# Design notes: a minibinder for a putative zinc ribbon protein

The target is the putative zinc ribbon domain-containing protein from *Butyricicoccus pullicaecorum*. The structures described here are computed, and every change in binding is likewise a prediction, not a measurement.

Target sequence: MQPMKFCQSCRLPLVPQVQGTEADGSKSESYCMYCYQNGAFTEELTMEDMITRRAPVFANSNPDMTIQEAFDLLHELLPKLERWKTIG

Starting binder sequence: PIKDKKIRRKLKRLIHNMLQALLMPGKEKKMRKFMRKVAKFILKHGITRDQLKDLMREVHRDLMGDQGAAGERFVDNMTDMVMEELERILNQ

Folding the sequences together gives this model.
């Protein structure tokens, strides 16, 4: 059935073409190339900053979804991701 | 550069649908469907890899904004993926 892996930082689908890299150059099993390079996150930002950046992408990619619905969805989904669920 | 405005617009739409499907959860089969459509379209109209890459970059920027070196790497990877699909079509 459909792949269920997602970037654990920004929720983009984590297919081989978008995998980030670990410090040794191997592909990340958890994070995409926009978020994670050479074993480190490419940018230090809050979860709210990430949601603000990704909501337009999700809304523009789904014509049935308003920008507010994209915000609401990401507010539901991102706290469950590995990058954000350990920040209290 | 692609000079025919109708061809350019149609190819942009196909690329947009391909990348959009990649960005949506659970739509990987739909992404591969559009990738095949892009490959067939560039074969039909003689679109070069460089022309495809330039348009891929444009559509990616429209969807993701400027992502610097990571964005360029993604654009290269997706362009190569379409070219591999073209090779598969030619070998059928």
């Amino acid at each position: 059935m459909q792949p269920m892996k997602f970037c654990q930082s920004c929720r983009l689908p984590l297919v081989p073409q978008v995998q980030g890299t670990e410090a040794d150059g191997s592909k990340s099993e958890s994070y995409c190339m926009y978020c994670y390079q050479n074993g480190a996150f490419t940018e230090e930002l809050t979860m709210e900053d990430m949601i603000t950046r990704r909501a337009p992408v999700f809304a523009n990619s789904n014509p049935d979804m308003t920008i507010q619905e994209a915000f609401d969805l990401l507010h539901e989904l991102l706290p469950k991701l590995e990058r954000w669920k350990t920040i209290g | 550069p692609i000079k025919d405005k109708k061809i350019r617009r149609k190819l942009k739409r196909l690329i947009h649908n391909m990348l959009q499907a990649l960005l949506m959860p659970g739509k990987e089969k739909k992404m591969r469907k559009f990738m095949r459509k892009v490959a067939k379209f560039i074969l039909k109209h003689g679109i070069t890899r460089d022309q495809l890459k330039d348009l891929m970059r444009e559509v990616h920027r429209d969807l993701m904004g400027d992502q610097g070196a990571a964005g360029e790497r993604f654009v290269d990877n997706m362009t190569d993926m379409v070219m591999e699909e073209l090779e598969r079509i030619l070998n059928q």

## Helices facing Val15, Gln17 and Tyr34

The first design carried three replacements in the binder: L63R on helix 3, and F74L and M81I on helix 4. In the parent, Leu63 only grazed the target's Val57 and Ser61, Phe74 lay against Val18 and Tyr34, and Met81 rested on Gln17. Adding L63R, F74L and M81I to the binder was predicted to make binding weaker, so the parent stayed. The model gave no dependable placement for the new side chains. Leucine lacks phenylalanine's aromatic ring, which may have cost contact at position 74, but the three effects cannot be separated.

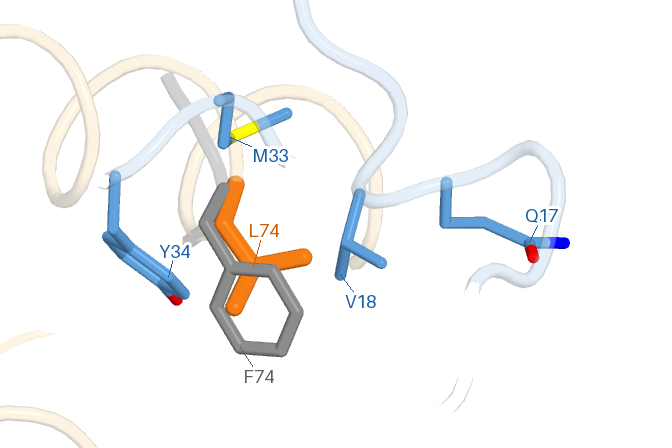
Close-up of F74L, with the old side chain in gray, the new one in orange, and the target's Gln17, Val18, Met33 and Tyr34 in blue. Here and below, any dashes link polar atoms that lie close in one sampled model; a bond that most other predictions lack is treated as absent in the text.

The next design paired L22F with L23I on helix 1. Leu22 packed against the target's Val15, and its neighbor Leu23 against Leu12. Within the binder, the L22F and L23I changes decreased the predicted affinity for the target, and the parent was kept. The modelled complex was too uncertain to show new contacts. All four side chains are oily, so a mismatch of size or shape is the likelier cause, from either position or both.

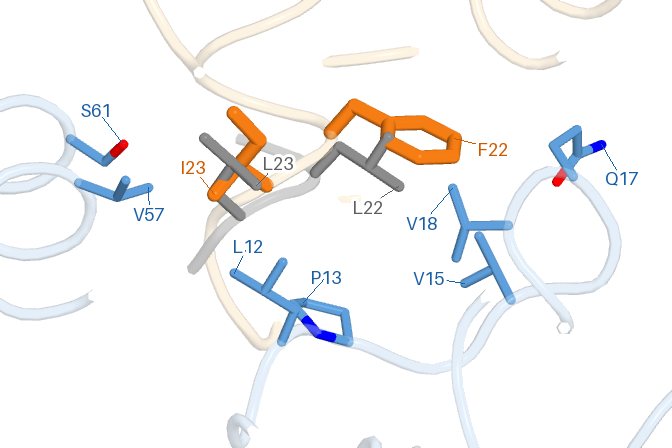
Close-up of L22F and L23I, with the target's Leu12, Pro13, Val15, Gln17, Val18, Val57 and Ser61.

Three replacements followed together: E28L on helix 2, and R73Q and M81E on helix 4. Glu28 had no steady contact with the target, Arg73 hydrogen-bonded to Gln37, and Met81 packed on Gln17. The E28L, R73Q, M81E variant showed improved predicted binding to the target and became the new parent. Leu28 now packed on Val15, while Gln73 kept the bond to Gln37 and also lay against Met33. Glu81 merely brushed Gln17. The added oily contact at Val15 may have helped, but the gain belongs to the set.

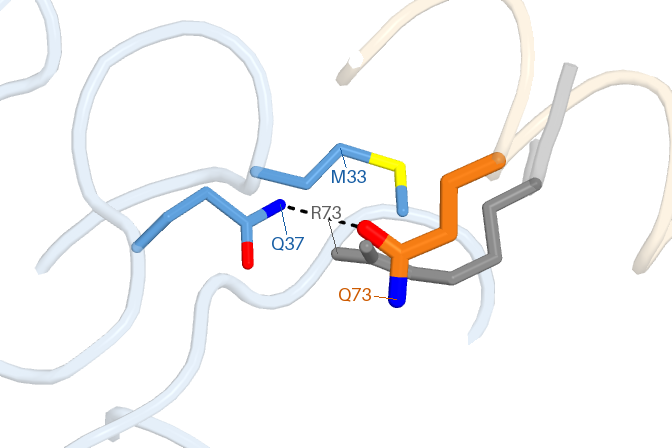
Close-up of R73Q, with the target's Met33 and Gln37.

## Helix 3 and the loops

D62P put a proline into helix 3, where Asp62 had made only light contact with the target's Asn60. There was reason to expect that D62P would make binding much weaker, and this prediction left the parent in place. No trustworthy arrangement of the complex emerged. Proline fits poorly within a helix, so the damage probably came through the binder's own fold, not the loss of a minor contact.

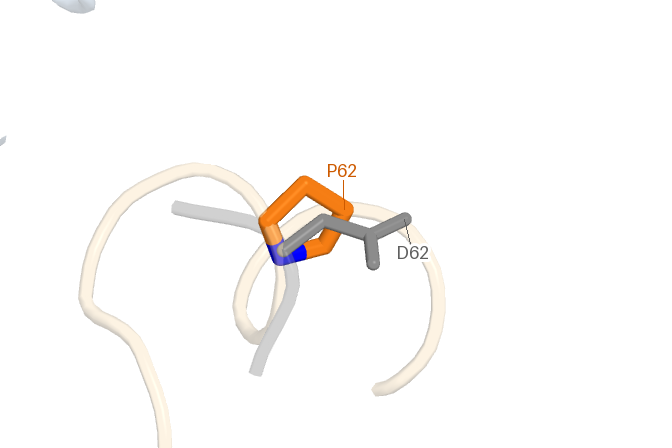
Close-up of D62P, with no target residue near enough to be drawn.

Q67P was examined next, in the loop between helices 3 and 4. Gln67 packed on the target's Tyr34. Predicted binding to the target was diminished by the replacement, and Gln67 remained in the parent. Where Pro67 would sit could not be settled. Proline is rigid and lacks glutamine's polar amide, and either difference could matter here.

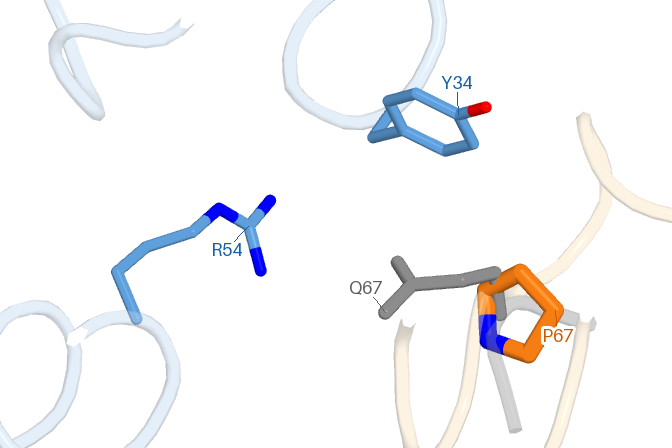
Close-up of Q67P, with the target's Tyr34 and Arg54.

G26L changed the loop between helices 1 and 2, where Gly26 came only lightly against the target's Met4. Adding G26L to the binder was predicted to make binding much weaker, so glycine was retained. The new pose was unreliable. Leucine is far bulkier and allows the backbone less freedom than glycine, which may explain the drop despite an oily neighbor in Met4.

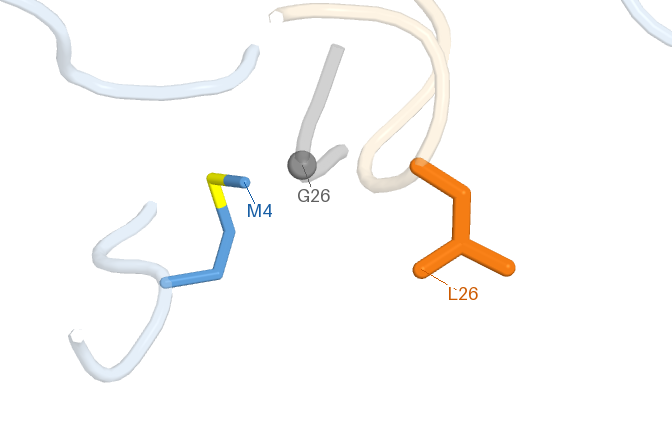
Close-up of G26L, with the target's Met4.

## Around Gln17 and Tyr34

E81R reversed the charge at a helix 4 position where Glu81 lightly touched the target's Gln17. Within the binder, the E81R change greatly decreased the predicted affinity for the target, and the parent kept Glu81. No contact could be assigned to Arg81 with confidence. The charge reversal is the obvious suspect, but Gln17 is uncharged, so the known contact does not explain so large a loss.

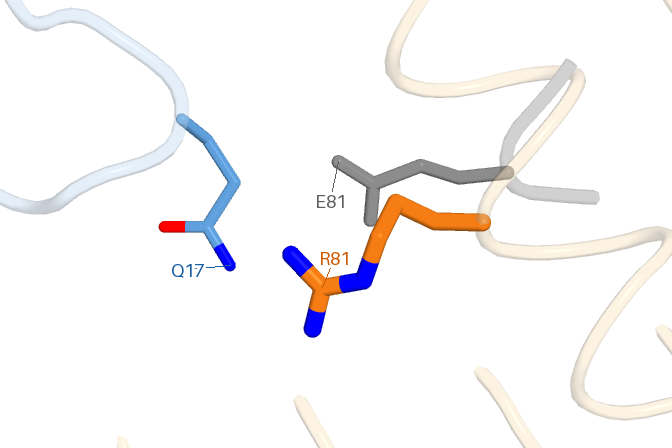
Close-up of E81R, with the target's Gln17.

L22Y returned to helix 1, this time as a single replacement. In the current parent, Leu22 packed on both Val15 and Gln17 of the target. The L22Y variant showed greatly reduced predicted binding to the target and was set aside. Its own pose was not dependable. Tyrosine is larger than leucine and carries a polar hydroxyl, so it probably suits the space beside Val15 less well.

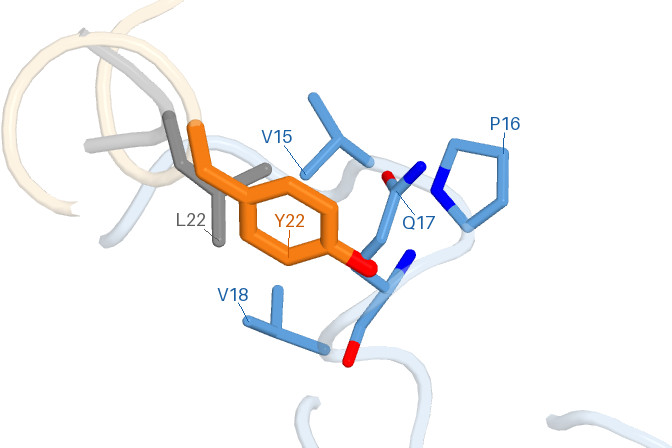
Close-up of L22Y, the variant laid onto the earlier design's pose, with the target's Val15, Pro16, Gln17 and Val18.

L63A and Q67M were then combined. Leu63 grazed Val57 and Asn60, and Gln67 packed on Tyr34. There was reason to expect that L63A and Q67M together would make binding weaker, and on that prediction the parent was unchanged. Ala63 still brushed Val57 but no longer reached Asn60, while Met67 still packed on Tyr34. Alanine's smaller size may account for the lost touch; the share of each replacement is unknown.

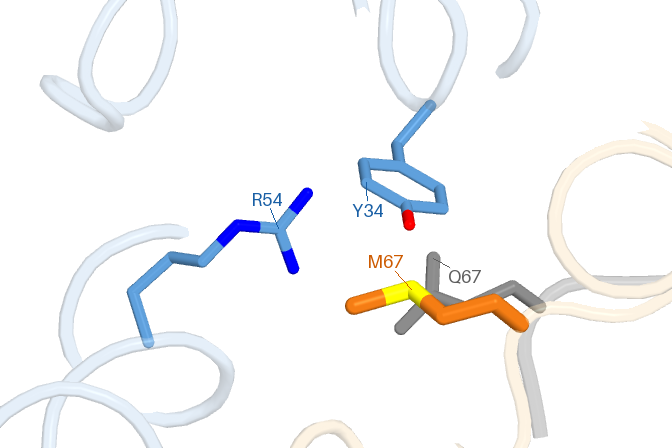
Close-up of Q67M, with the target's Tyr34 and Arg54.

L28R and E81M were examined together. Leu28 packed on the target's Val15, and Glu81 lay lightly by Gln17. Predicted binding to the target was diminished by the pair, so both parent residues stayed. The resulting contacts could not be read with confidence. A charged arginine is a poor match for oily Val15, though E81M may have contributed too.

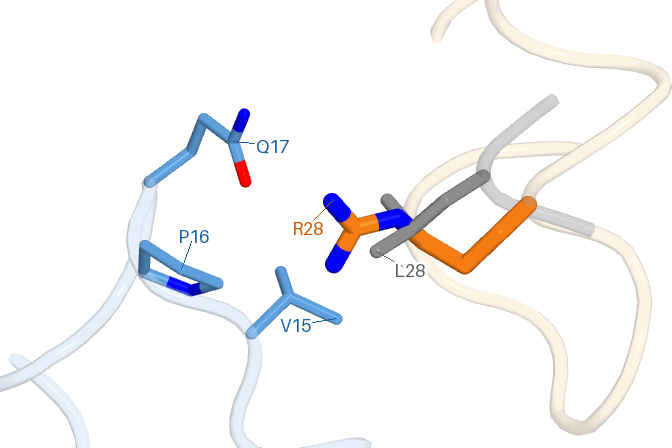
Close-up of L28R, with the target's Val15, Pro16 and Gln17.

A70Y enlarged a small helix 4 residue that packed on the target's Tyr34. Adding A70Y to the binder was predicted to make binding much weaker, and alanine was kept. The model could not place Tyr70 securely. The likely problem is bulk: tyrosine needs much more room than alanine where the chains already meet.

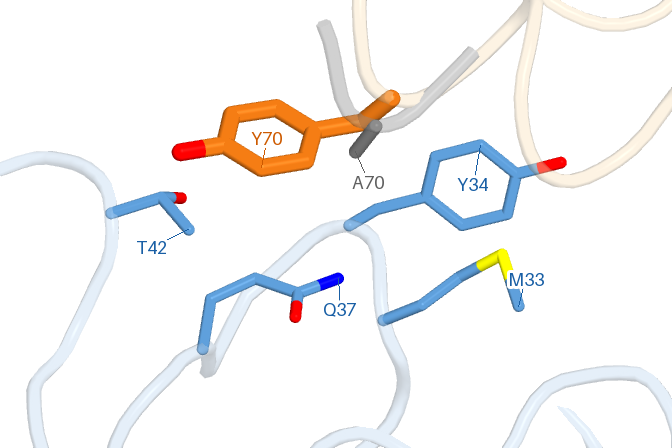
Close-up of A70Y, with the target's Met33, Tyr34, Gln37 and Thr42.

## Helix 1 and the loop after it

K27D swapped a positive charge for a negative one in the loop after helix 1, where Lys27 had no steady contact with the target. Within the binder, the K27D change increased the predicted affinity for the target, and it was carried forward. Asp27 made no steady contact either, and nearby Pro25 lost its packing on the target's Pro13. The contacts therefore do not explain the gain.

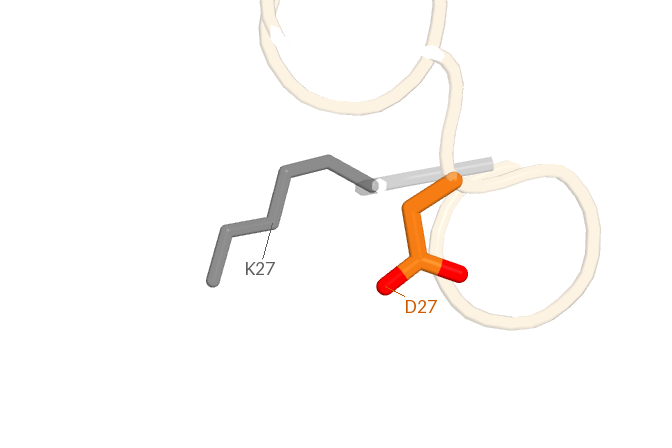
Close-up of K27D, with no target residue near enough to be drawn.

L22G stripped the side chain from the helix 1 position that packed on Val15 and Gln17. The L22G variant showed greatly reduced predicted binding to the target, and the parent kept leucine. Gly22 barely reached Val15. Met24 gained packing on Leu12, Pro13 and Phe58, but Gln73 lost Met33. Losing leucine's oily surface is the simplest explanation, and the new Met24 contacts evidently did not make up for it.

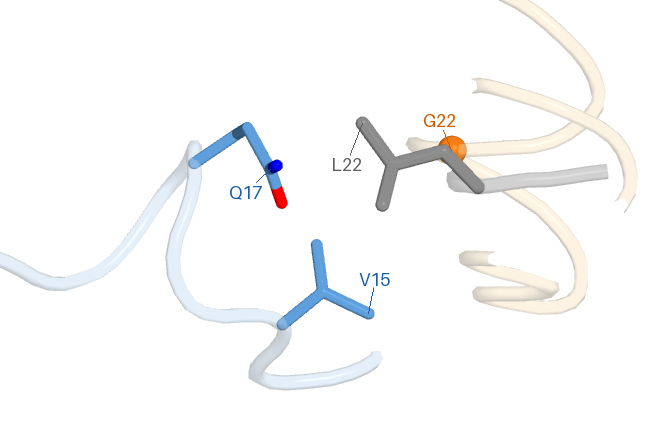
Close-up of L22G, with the target's Val15 and Gln17.

L23R, L28Q and Q67Y came as a set. Leu23 lightly touched Leu12, Pro13, Val18 and Tyr34, Leu28 packed on Val15, and Gln67 packed on Tyr34. There was reason to expect that the three would make binding much weaker, and this prediction kept the parent in place. Arg23 moved onto Ser61, Gln28 hydrogen-bonded to Gln17, and Tyr67 packed on Tyr34 and Arg53. Pro25 gained Met4 and Phe74 gained Tyr34, while Met24 lost Ser61 and Met64 lost Val57. Trading two oily leucines for polar side chains may have cost more than the new contacts returned, though no single replacement can be blamed.

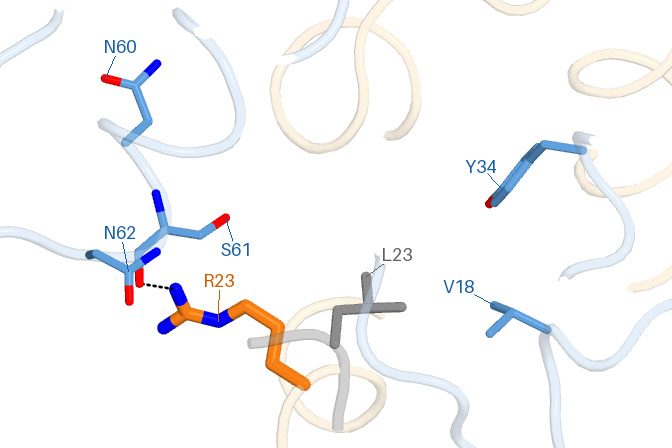
Close-up of L23R, with the target's Val18, Tyr34, Asn60, Ser61 and Asn62.

## Helix 3, its following loop and helix 4

Q67E and T79V were examined together. Gln67 packed on the target's Tyr34, while Thr79, on helix 4, had no steady contact. Predicted binding to the target was enhanced by the pair, which became part of the parent. Glu67 held its place on Tyr34 and formed a salt bridge with Arg54. Met24 also gained Pro13 and Phe58, and Val79 still touched nothing steadily. The opposite charges of Glu67 and Arg54 offer a plausible reason, but a contribution from T79V cannot be excluded.

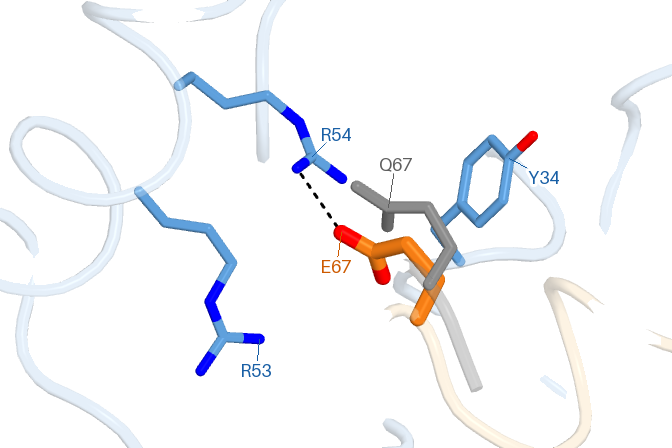
Close-up of Q67E, with the target's Tyr34, Arg53 and Arg54.

D62E lengthened an acidic side chain on helix 3; Asp62 had no steady contact in this parent. Adding D62E to the binder was predicted to make binding tighter, and the replacement was carried forward. Glu62 lightly touched the target's Asn60. Its extra length may allow that touch, but so faint a contact explains the gain only in part.

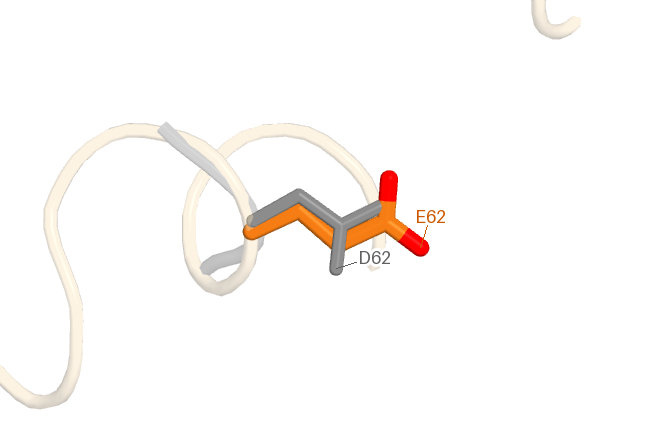
Close-up of D62E, with no target residue near enough to be drawn.

L22W and H60F altered helices 1 and 3. Leu22 packed on Val15 and Gln17, and His60 both hydrogen-bonded to and packed on Tyr34. Within the binder, the L22W and H60F changes greatly decreased the predicted affinity for the target, so neither was kept. The new pose was too doubtful to interpret. Tryptophan is much bulkier than leucine, and phenylalanine's side chain cannot hydrogen-bond as histidine's can; either could have done the harm.

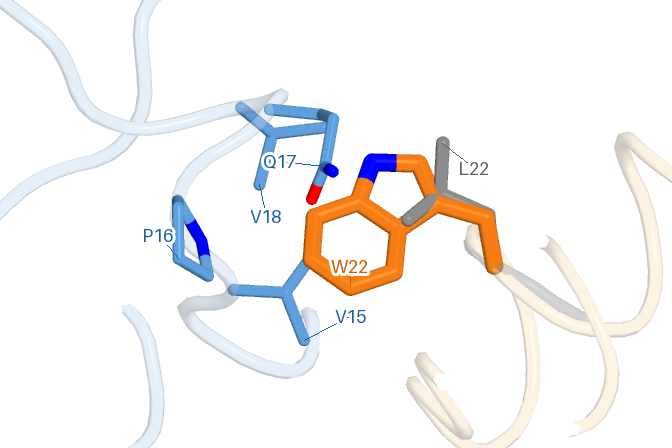
Close-up of L22W, the variant laid onto the earlier design's pose, with the target's Val15, Pro16, Gln17 and Val18.

E67F and M78E were tested as a pair. Glu67 packed on Tyr34 and bridged to Arg54, while Met78 packed on Gln17 from helix 4. The E67F, M78E variant showed greatly reduced predicted binding to the target, and the parent stood. Phe67 packed on Tyr34 and Arg54 without the salt bridge, Glu78 barely met Gln17, and Gln20 lost its hydrogen bond to Ser61. The loss of charge pairing at position 67 probably hurt, but M78E may share the blame.

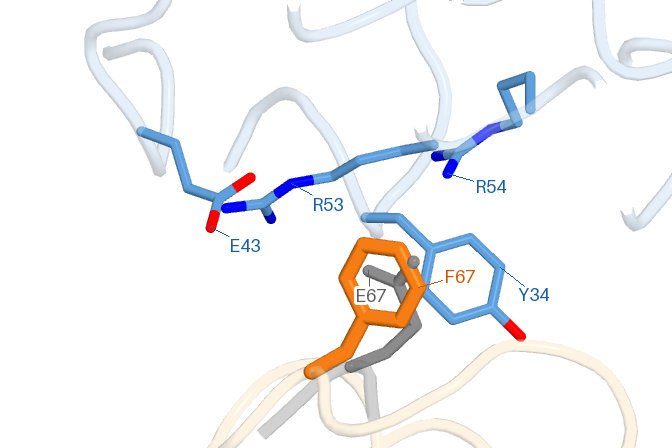
Close-up of E67F, with the target's Tyr34, Glu43, Arg53 and Arg54.

## The final design

The best design overall was the parent left by D62E. It carries K27D, E28L, D62E, Q67E, R73Q, T79V and M81E, and its predicted binding is far better than that of the starting design.

Final binder sequence: PIKDKKIRRKLKRLIHNMLQALLMPGDLKKMRKFMRKVAKFILKHGITRDQLKDLMREVHRELMGDEGAAGEQFVDNMVDEVMEELERILNQ

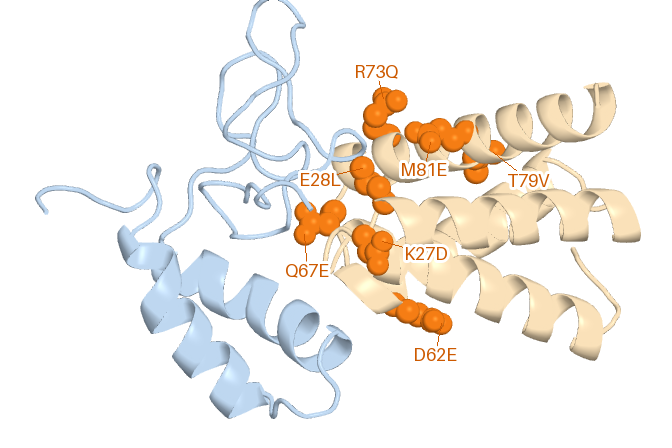
The whole final complex, with the target pale blue, the binder pale orange, and the side chains that differ from the start shown as orange spheres.

## What this target wants from a binder

The predictions favor a medium-sized oily side chain against Val15 and Gln17. Leucine at binder position 22 is the clearest case: tyrosine and glycine each did far worse alone, and phenylalanine and tryptophan lost in combinations. Leu28 also suits Val15, with arginine and glutamine losing there, though always alongside other replacements. Met78 on Gln17 looks worth keeping, on similarly mixed evidence.

Around Tyr34, the predictions favor small Ala70, His60 with its hydrogen bond, and an acidic residue at 67 that can also pair with Arg54. Packing on Tyr34 alone was not enough at position 67: methionine, tyrosine and phenylalanine all kept that contact in losing designs. The case for Glu67 is still tied to T79V.

Some preferences lie beyond what the contacts explain. Asp27 did better than lysine, and Glu81 far better than arginine. Position 62 favored glutamate over aspartate, and proline there was strongly disfavored. The predictions also advise against filling the space at Gly26, putting proline at 67, or placing large side chains where small ones already fit.